# Shaping a minibinder against RecX

A tyrosine stands out at the end of a helix in the regulatory protein RecX from Katanobacteria, with polar residues beside it and a patch of leucines nearby. This surface was the target for an 81-residue minibinder built from three helices.

Target sequence: MTLEDLSARLLTKIGNYLSYRIRTKKEINDKLTQYLAKFDYSIAEKETIKAKIILDLEELKLIDDDAFAQTYVRQKNESKKPLSNRVLRLKLTKLGISTELLDKYVPKNSSEGEYEKALKVFERKLRNVHLGDDRAAKQRLYRFLAQRGFSNTVIKSVFDTFFKLK

Starting binder: DDDDDDEDDEAEQRRDAMRDNPFAVSDEQREENAALLNTAFLLLDEAKGSSGGEELRREAFRLLARVRRRMRSAADDDDDD

Predicted structure:
Amino acid sequence: MTLEDLSARLLTKIGNYLSYRIRTKKEINDKLTQYLAKFDYSIAEKETIKAKIILDLEELKLIDDDAFAQTYVRQKNESKKPLSNRVLRLKLTKLGISTELLDKYVPKNSSEGEYEKALKVFERKLRNVHLGDDRAAKQRLYRFLAQRGFSNTVIKSVFDTFFKLK
Amino acid sequence: DDDDDDEDDEAEQRRDAMRDNPFAVSDEQREENAALLNTAFLLLDEAKGSSGGEELRREAFRLLARVRRRMRSAADDDDDD
Repeated sequence: MTLEDLSARLLTKIGNYLSYRIRTKKEINDKLTQYLAKFDYSIAEKETIKAKIILDLEELKLIDDDAFAQTYVRQKNESKKPLSNRVLRLKLTKLGISTELLDKYVPKNSSEGEYEKALKVFERKLRNVHLGDDRAAKQRLYRFLAQRGFSNTVIKSVFDTFFKLK
Repeated sequence: DDDDDDEDDEAEQRRDAMRDNPFAVSDEQREENAALLNTAFLLLDEAKGSSGGEELRREAFRLLARVRRRMRSAADDDDDD
């Protein structure tokens, strides 16, 4: 198999990979590495093939980390169970999104937005739970919000608002 | 031939699409996206170095834009679990 035949085969496989959902540049690079692992080419040849395919996909706008981050954050923020900005940044970092794009779409100074998200998640959780005055139940709800990545300050604000107003 | 590799890869890609986000499209939409992407790649290859290439490129980009729009809108009805 020539390198040209391999590149065409890889492009077809990557097209199929993309048919399922949008992908990040890191996801494409990792998938290409996986496909190339079984072939007996040099490291330099494999890197050349990957670089070529990635450039082609970027020129065609089939991968676009800016668009990925924007869509991901919008969808997660519009969901019934929004994620804290801490969790959003961790997930996007794992997917290879740059710090510049993280700061653009998941700003660190968003405490009002974090409070609103935490309140939404808290109120949804309470629809199915009677809280009462049980301290253990309040601690479980506190841990539930903490596990979703909300800060102690945000969680305390949600609890203060909910219990002090009622 | 490596048919087993292709089937394992499709199963993995299906699991990956569901695992990390609700961007995933229906099986029918996925098959159409795959066909559109393949057709677009063929058109772009044909467009290289010919006087008729601009029309082929425009058609290819139309197909690619359709795929991108579908993928970005697929999450409108997502239920979180």

In the starting model, the binder's first helix lay against that tyrosine, Tyr20, while its second and third helices reached the target's Leu60 and Leu62. All structures were computed, and calculation, not experiment, decided whether a change strengthened, weakened or maintained binding.

## Round 1: Glutamate 12 to asparagine

Changing glutamate 12 to asparagine in the binder's first helix was predicted to be tolerated, with no clear gain. Glu12 had formed a salt bridge with the target's Lys31, whereas the shorter, neutral asparagine found no lasting partner. Binder Phe23 and Ala75 also lost contact with target Phe68 and Gln75, respectively. These interactions appeared dispensable, and the starting design was retained.

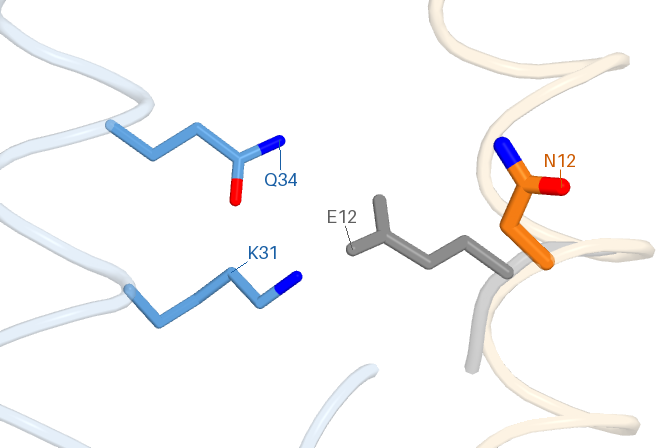
Glutamate 12 to asparagine near target Lys31 and Gln34, with the old side chain gray, the new one orange and target residues blue. Each close-up shows one of several predicted models, with close polar atoms joined by dashes; the text follows the consensus of the predictions, so the two can differ.

## Round 2: Asparagine 21 to glycine

In the loop after the first helix, asparagine 21 to glycine was predicted to be advantageous. Asn21 had rested against the target's Arg21, which glycine only grazed. The binder shifted, however, so that its Met18 settled against target Tyr17 and Tyr20 and made a hydrogen bond from its backbone to Arg23. Binder Pro22 and Ala75 gave up contact with target Gln75.

Glycine permits backbone angles that most residues resist, so it may have let the loop adopt a better seating. This version became the best design so far.

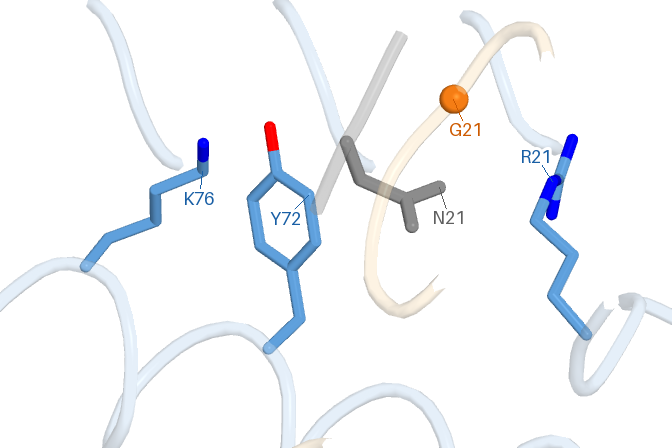
Asparagine 21 to glycine, with target Arg21, Tyr72 and Lys76.

## Round 3: Glutamine 13 to serine

The first-helix change of glutamine 13 to serine left the score about level. Gln13 had touched target Tyr17, Tyr20 and Tyr35 at the start, but had no stable partner in the shifted pose, and neither did serine. Shortening it therefore probably cost little, although binder Phe23 lost contact with target Phe68. The change was not kept.

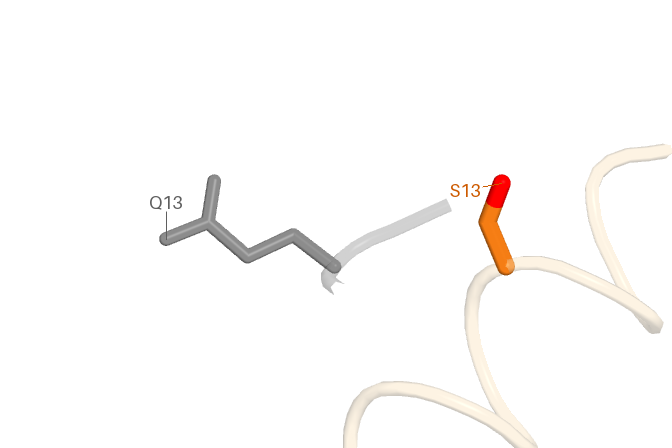
Glutamine 13 to serine, with the old binder laid onto the new pose and no target residue near enough to draw.

## Round 4: Aspartate 76 to asparagine

Aspartate 76 to asparagine, in the third helix, was predicted to be neutral. A salt bridge to the target's Arg74 became a hydrogen bond to the same residue. An amide can still accept a hydrogen bond from arginine, which may explain why removing the charge mattered so little. Asp76 stayed.

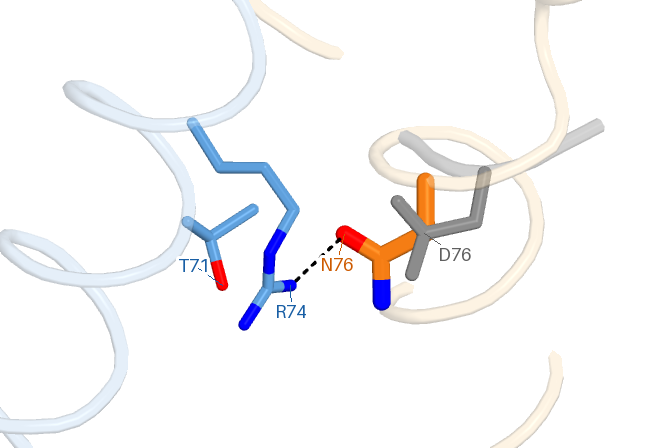
Aspartate 76 to asparagine beside target Thr71 and Arg74.

## Round 5: Leucine 64 to histidine

Also in the third helix, leucine 64 to histidine was predicted to be severely damaging. Leu64 had nestled against target Leu60 and Leu62, and histidine touched the same residues. The likely problem was chemical: its polar ring nitrogens need hydrogen-bond partners, which leucine side chains cannot supply. Binder Lys48 also came close to target Lys52, possibly adding repulsion. Leucine was retained.

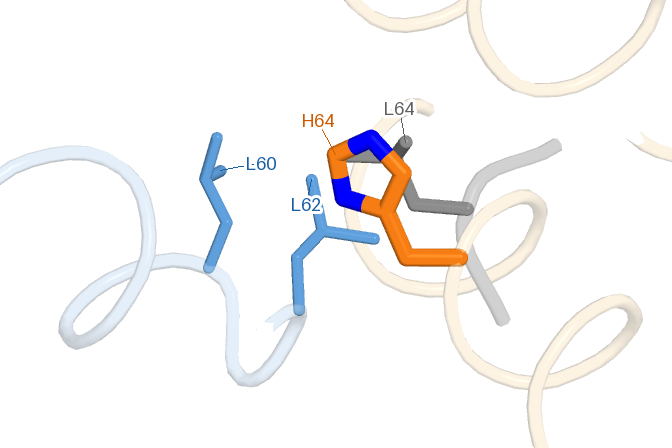
Leucine 64 to histidine against target Leu60 and Leu62.

## Round 6: Aspartate 5 to glutamine

Near the start of the first helix, aspartate 5 to glutamine was neither superior nor inferior by the score. Asp5 had touched the target's Lys81, while glutamine made no persistent contact. That interaction seemed to contribute little, and the change was set aside.

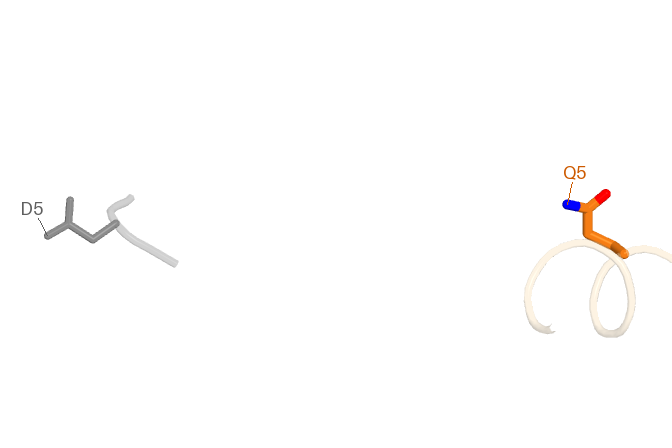
Aspartate 5 to glutamine, with the old binder overlaid on the new pose and no target residue within drawing range.

## Round 7: Phenylalanine 61 to tyrosine

Phenylalanine 61 to tyrosine, in the third helix, was predicted to be tolerated. Either ring lay against the target's Leu60, suggesting that the added hydroxyl left the useful hydrophobic surface intact. The pose shifted, bringing binder Pro22 against target Arg21 and binder Asp81 into a salt bridge with target Lys80. These additions brought no net benefit, so Phe61 remained.

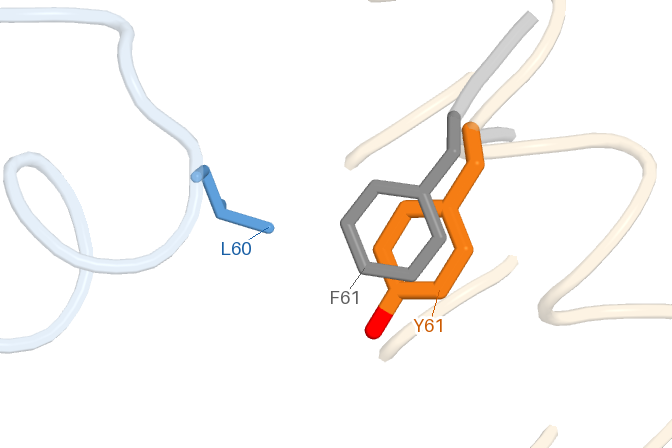
Phenylalanine 61 to tyrosine next to target Leu60.

## Round 8: Arginine 30 to phenylalanine

In the second helix, arginine 30 to phenylalanine was inferior by the score. Arg30 had hydrogen-bonded to target Asn16 and Ser19 while lying along Ser19 and Tyr20. Phenylalanine touched all of these, but its ring could not replace the hydrogen bonds, a plausible reason for the decline.

Elsewhere, the backbone of binder Ala34 gained a hydrogen bond to target Ser19, while binder Leu37 and Met71 lost contact with target Leu18 and Ser19, respectively. Arginine was kept.

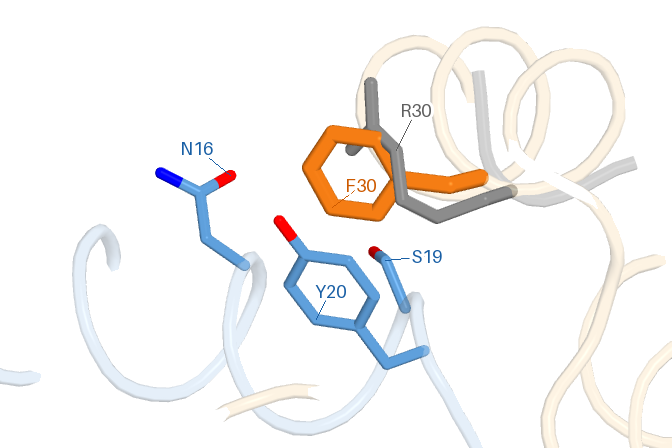
Arginine 30 to phenylalanine among target Asn16, Ser19 and Tyr20.

## Round 9: Methionine 71 to tryptophan

In the third helix, methionine 71 to tryptophan was superior by the score. Met71 had contacted target Ser19, Arg21 and Ile22. Tryptophan gave up Ser19, kept Arg21 and Ile22, and reached Leu18 and Leu62, also forming a hydrogen bond to the backbone of Leu18.

Its indole ring offers a broad nonpolar face and an NH donor, a combination that probably suited this meeting of hydrophobic side chains and an available backbone carbonyl. Trp71 joined Gly21 in the best design so far.

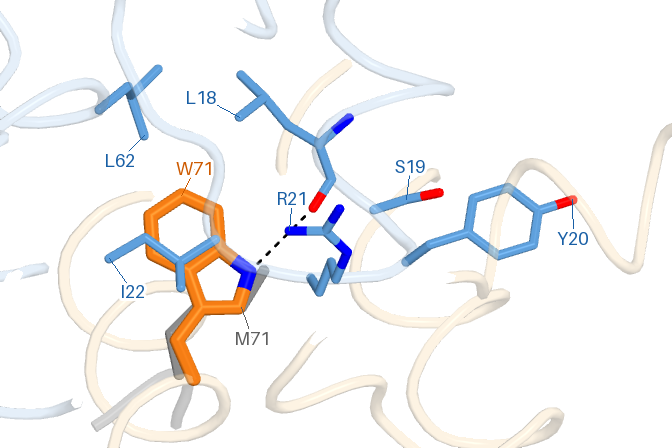
Methionine 71 to tryptophan, with target Leu18, Ser19, Tyr20, Arg21, Ile22 and Leu62.

## Round 10: Glutamine 13 to serine

Glutamine 13 to serine came up again, now alongside Trp71, and was predicted to be neutral. As before, neither side chain at this first-helix position held a contact with the target, consistent with a minor role in this pose. Gln13 stayed.

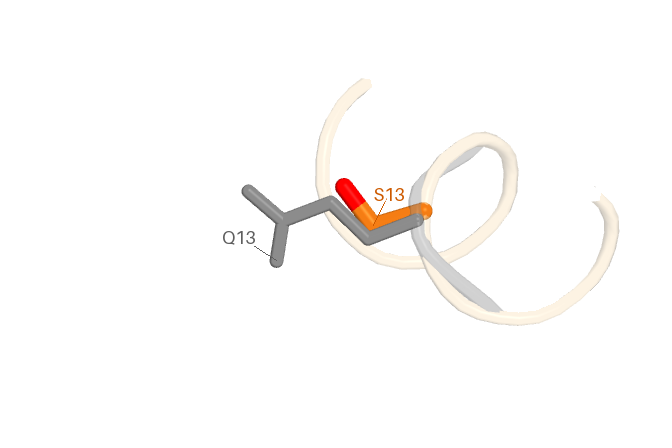
Glutamine 13 to serine, with no target residue close enough to show.

## Round 11: Arginine 30 to tyrosine

The second-helix change of arginine 30 to tyrosine was predicted to be damaging. Tyrosine preserved the packing against target Ser19 and Tyr20 but, despite its hydroxyl, did not reproduce the hydrogen bonds to Asn16 and Ser19. The backbone of binder Ala34 again bonded to target Ser19, while binder Leu37 lost touch with that residue.

Both aromatic replacements thus suggested that arginine's flexible reach and hydrogen-bond donors mattered beyond simple surface coverage. Arg30 was retained.

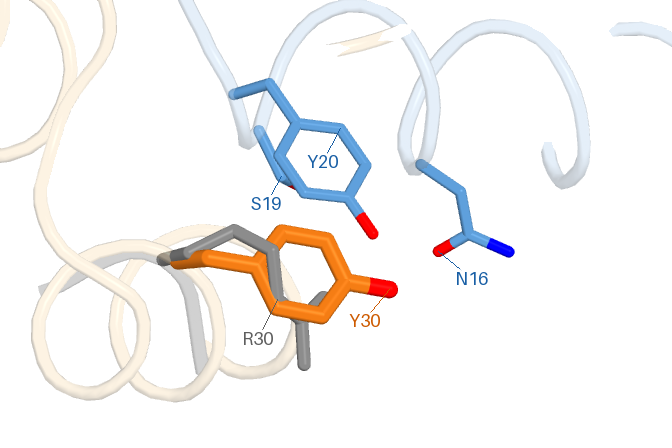
Arginine 30 to tyrosine near target Asn16, Ser19 and Tyr20.

## Round 12: Aspartate 20 to asparagine

Changing aspartate 20 to asparagine, in the loop after the first helix, made little difference to the score. Both residues used their backbone to hydrogen-bond to the target's Arg21, so the interaction apparently did not need a charged side chain. The change was not carried forward.

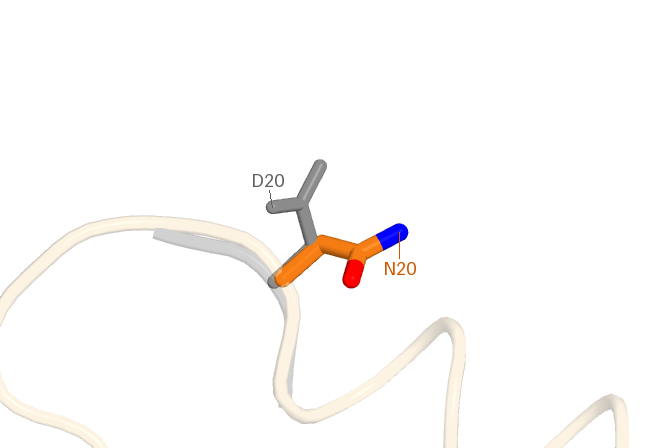
Aspartate 20 to asparagine, with no target residue within drawing range.

## Round 13: Arginine 19 to valine

At the end of the first helix, arginine 19 to valine was predicted to be tolerated. Arg19 had leaned on the target's Tyr20, whereas valine had no regular partner. The binder moved, and its Met18 lost its contacts with target Tyr17, Tyr20 and Arg23. In exchange, binder Asp6 formed a salt bridge with target Lys13, and binder Asp9 packed against and hydrogen-bonded to target Tyr35. Gains and losses may have cancelled, and Arg19 remained.

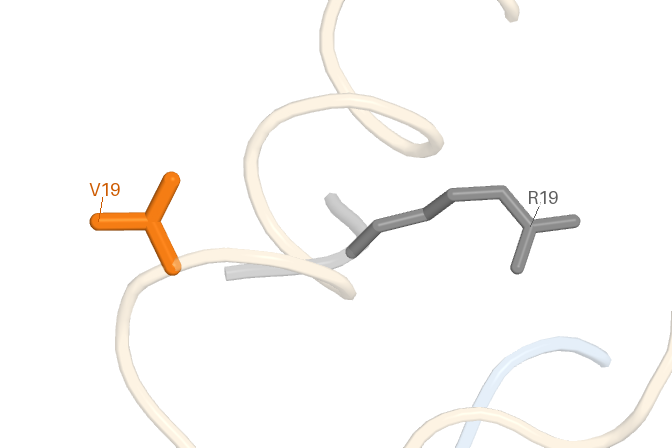
Arginine 19 to valine, with the old binder superimposed on the new pose and no target residue near enough to draw.

## Round 14: Phenylalanine 41 to valine

Phenylalanine 41 to valine, in the second helix, gave a design that was inferior by the score. The ring had spanned target Leu11 and Leu62, while valine merely brushed Thr12. Although hydrophobic, valine was probably too short to cover the leucines, and its branched side chain is also less suited to a helix. Phe41 was kept.

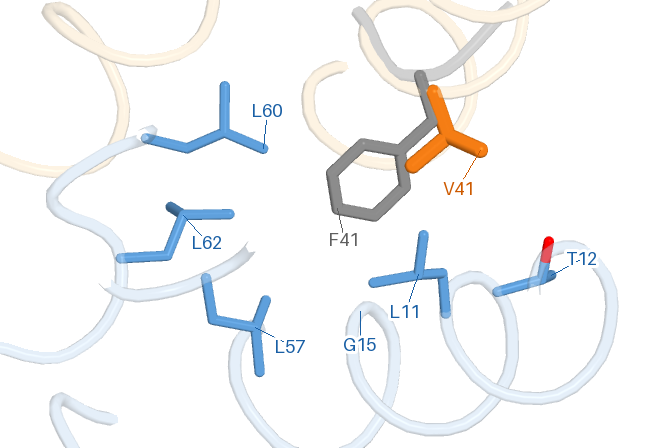
Phenylalanine 41 to valine, with target Leu11, Thr12, Gly15, Leu57, Leu60 and Leu62.

## Round 15: Arginine 72 to glutamine

For arginine 72 to glutamine, in the third helix, the prediction was essentially unchanged. Arg72 had no sustained contact, and glutamine only skimmed target Thr71 and Arg74. Despite being next to Trp71 in the binder sequence, this position seemed peripheral. The change was dropped.

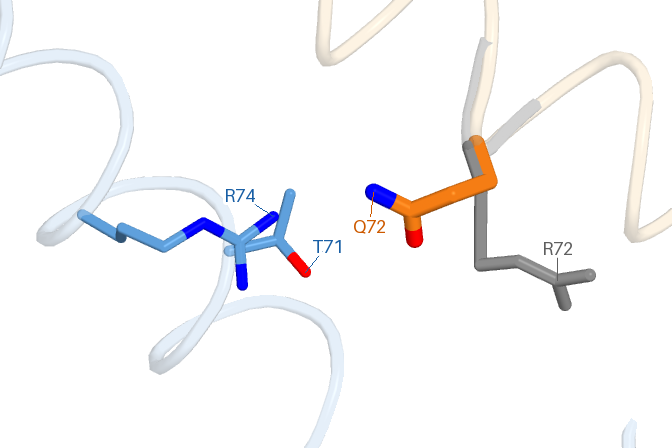
Arginine 72 to glutamine near target Thr71 and Arg74.

## Round 16: Glutamate 28 to serine

Early in the second helix, glutamate 28 to serine was predicted to be neutral. Neither residue engaged the target consistently, so there was presumably little to lose by removing the charge. Glu28 stayed.

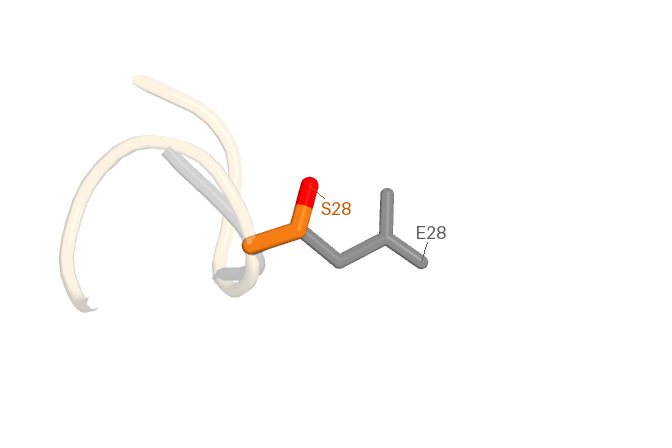
Glutamate 28 to serine, with no target residue close enough to appear.

## Round 17: Asparagine 33 to isoleucine

Asparagine 33 to isoleucine, in the second helix, scored about level with the best design so far. Asn33 had touched the target's Ser19 and hydrogen-bonded to its backbone, and isoleucine kept only the packing. Binder Leu37 lost contact with target Ser19, while binder Asp79 met target Ser79. Unlike the hydrogen bonding of Arg30, that of Asn33 appeared replaceable, but the change was not adopted.

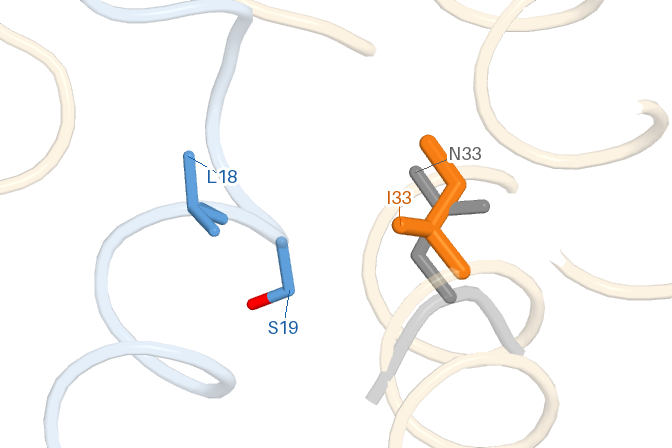
Asparagine 33 to isoleucine beside target Leu18 and Ser19.

## Round 18: Alanine 75 to isoleucine

In the third helix, alanine 75 to isoleucine was predicted to be tolerated. Alanine had scarcely reached target Thr71 and Gln75, and the larger isoleucine pressed against both. Binder Phe23 lost its own contact with Thr71, however, so the added bulk may simply have traded one interaction for another. Ala75 remained.

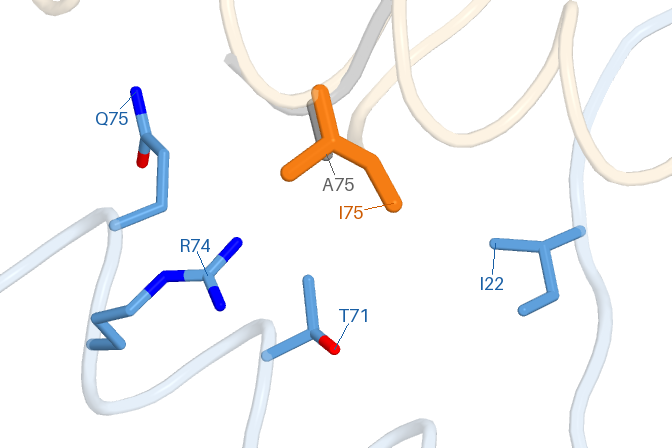
Alanine 75 to isoleucine, with target Ile22, Thr71, Arg74 and Gln75.

## The resulting design

The best design overall came from round 9 and combined asparagine 21 to glycine with methionine 71 to tryptophan. It was far superior to the start by the score, and its interface was predicted with confidence.

Final binder: DDDDDDEDDEAEQRRDAMRDGPFAVSDEQREENAALLNTAFLLLDEAKGSSGGEELRREAFRLLARVRRRWRSAADDDDDD

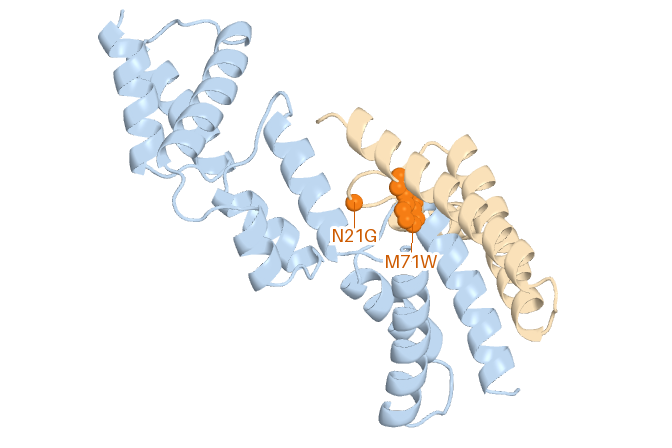
The whole final complex, with the target pale blue, the binder pale orange and the side chains that differ from the start as orange spheres.

## What this target wants from a binder

The predictions favored substantial hydrophobic side chains over the target's leucine patch. Binder Phe41 covered Leu11 and Leu62, and binder Leu64 covered Leu60 and Leu62. The binder's Leu37 and Leu44, neither of which was varied, completed this surface together with position 61, where phenylalanine and tyrosine served about equally.

Around the target's Tyr20, the models favored side chains that combined packing with hydrogen bonding: arginine at binder position 30 for target Asn16 and Ser19, and tryptophan at 71 for the backbone of target Leu18 and the surrounding side chains. Glycine was preferred to asparagine at binder position 21, perhaps for its backbone freedom.

The changes to avoid, by these predictions, were a polar ring at 64, a short side chain at 41, and phenylalanine or tyrosine at 30. Changes to peripheral charges and contacts made little difference to predicted binding.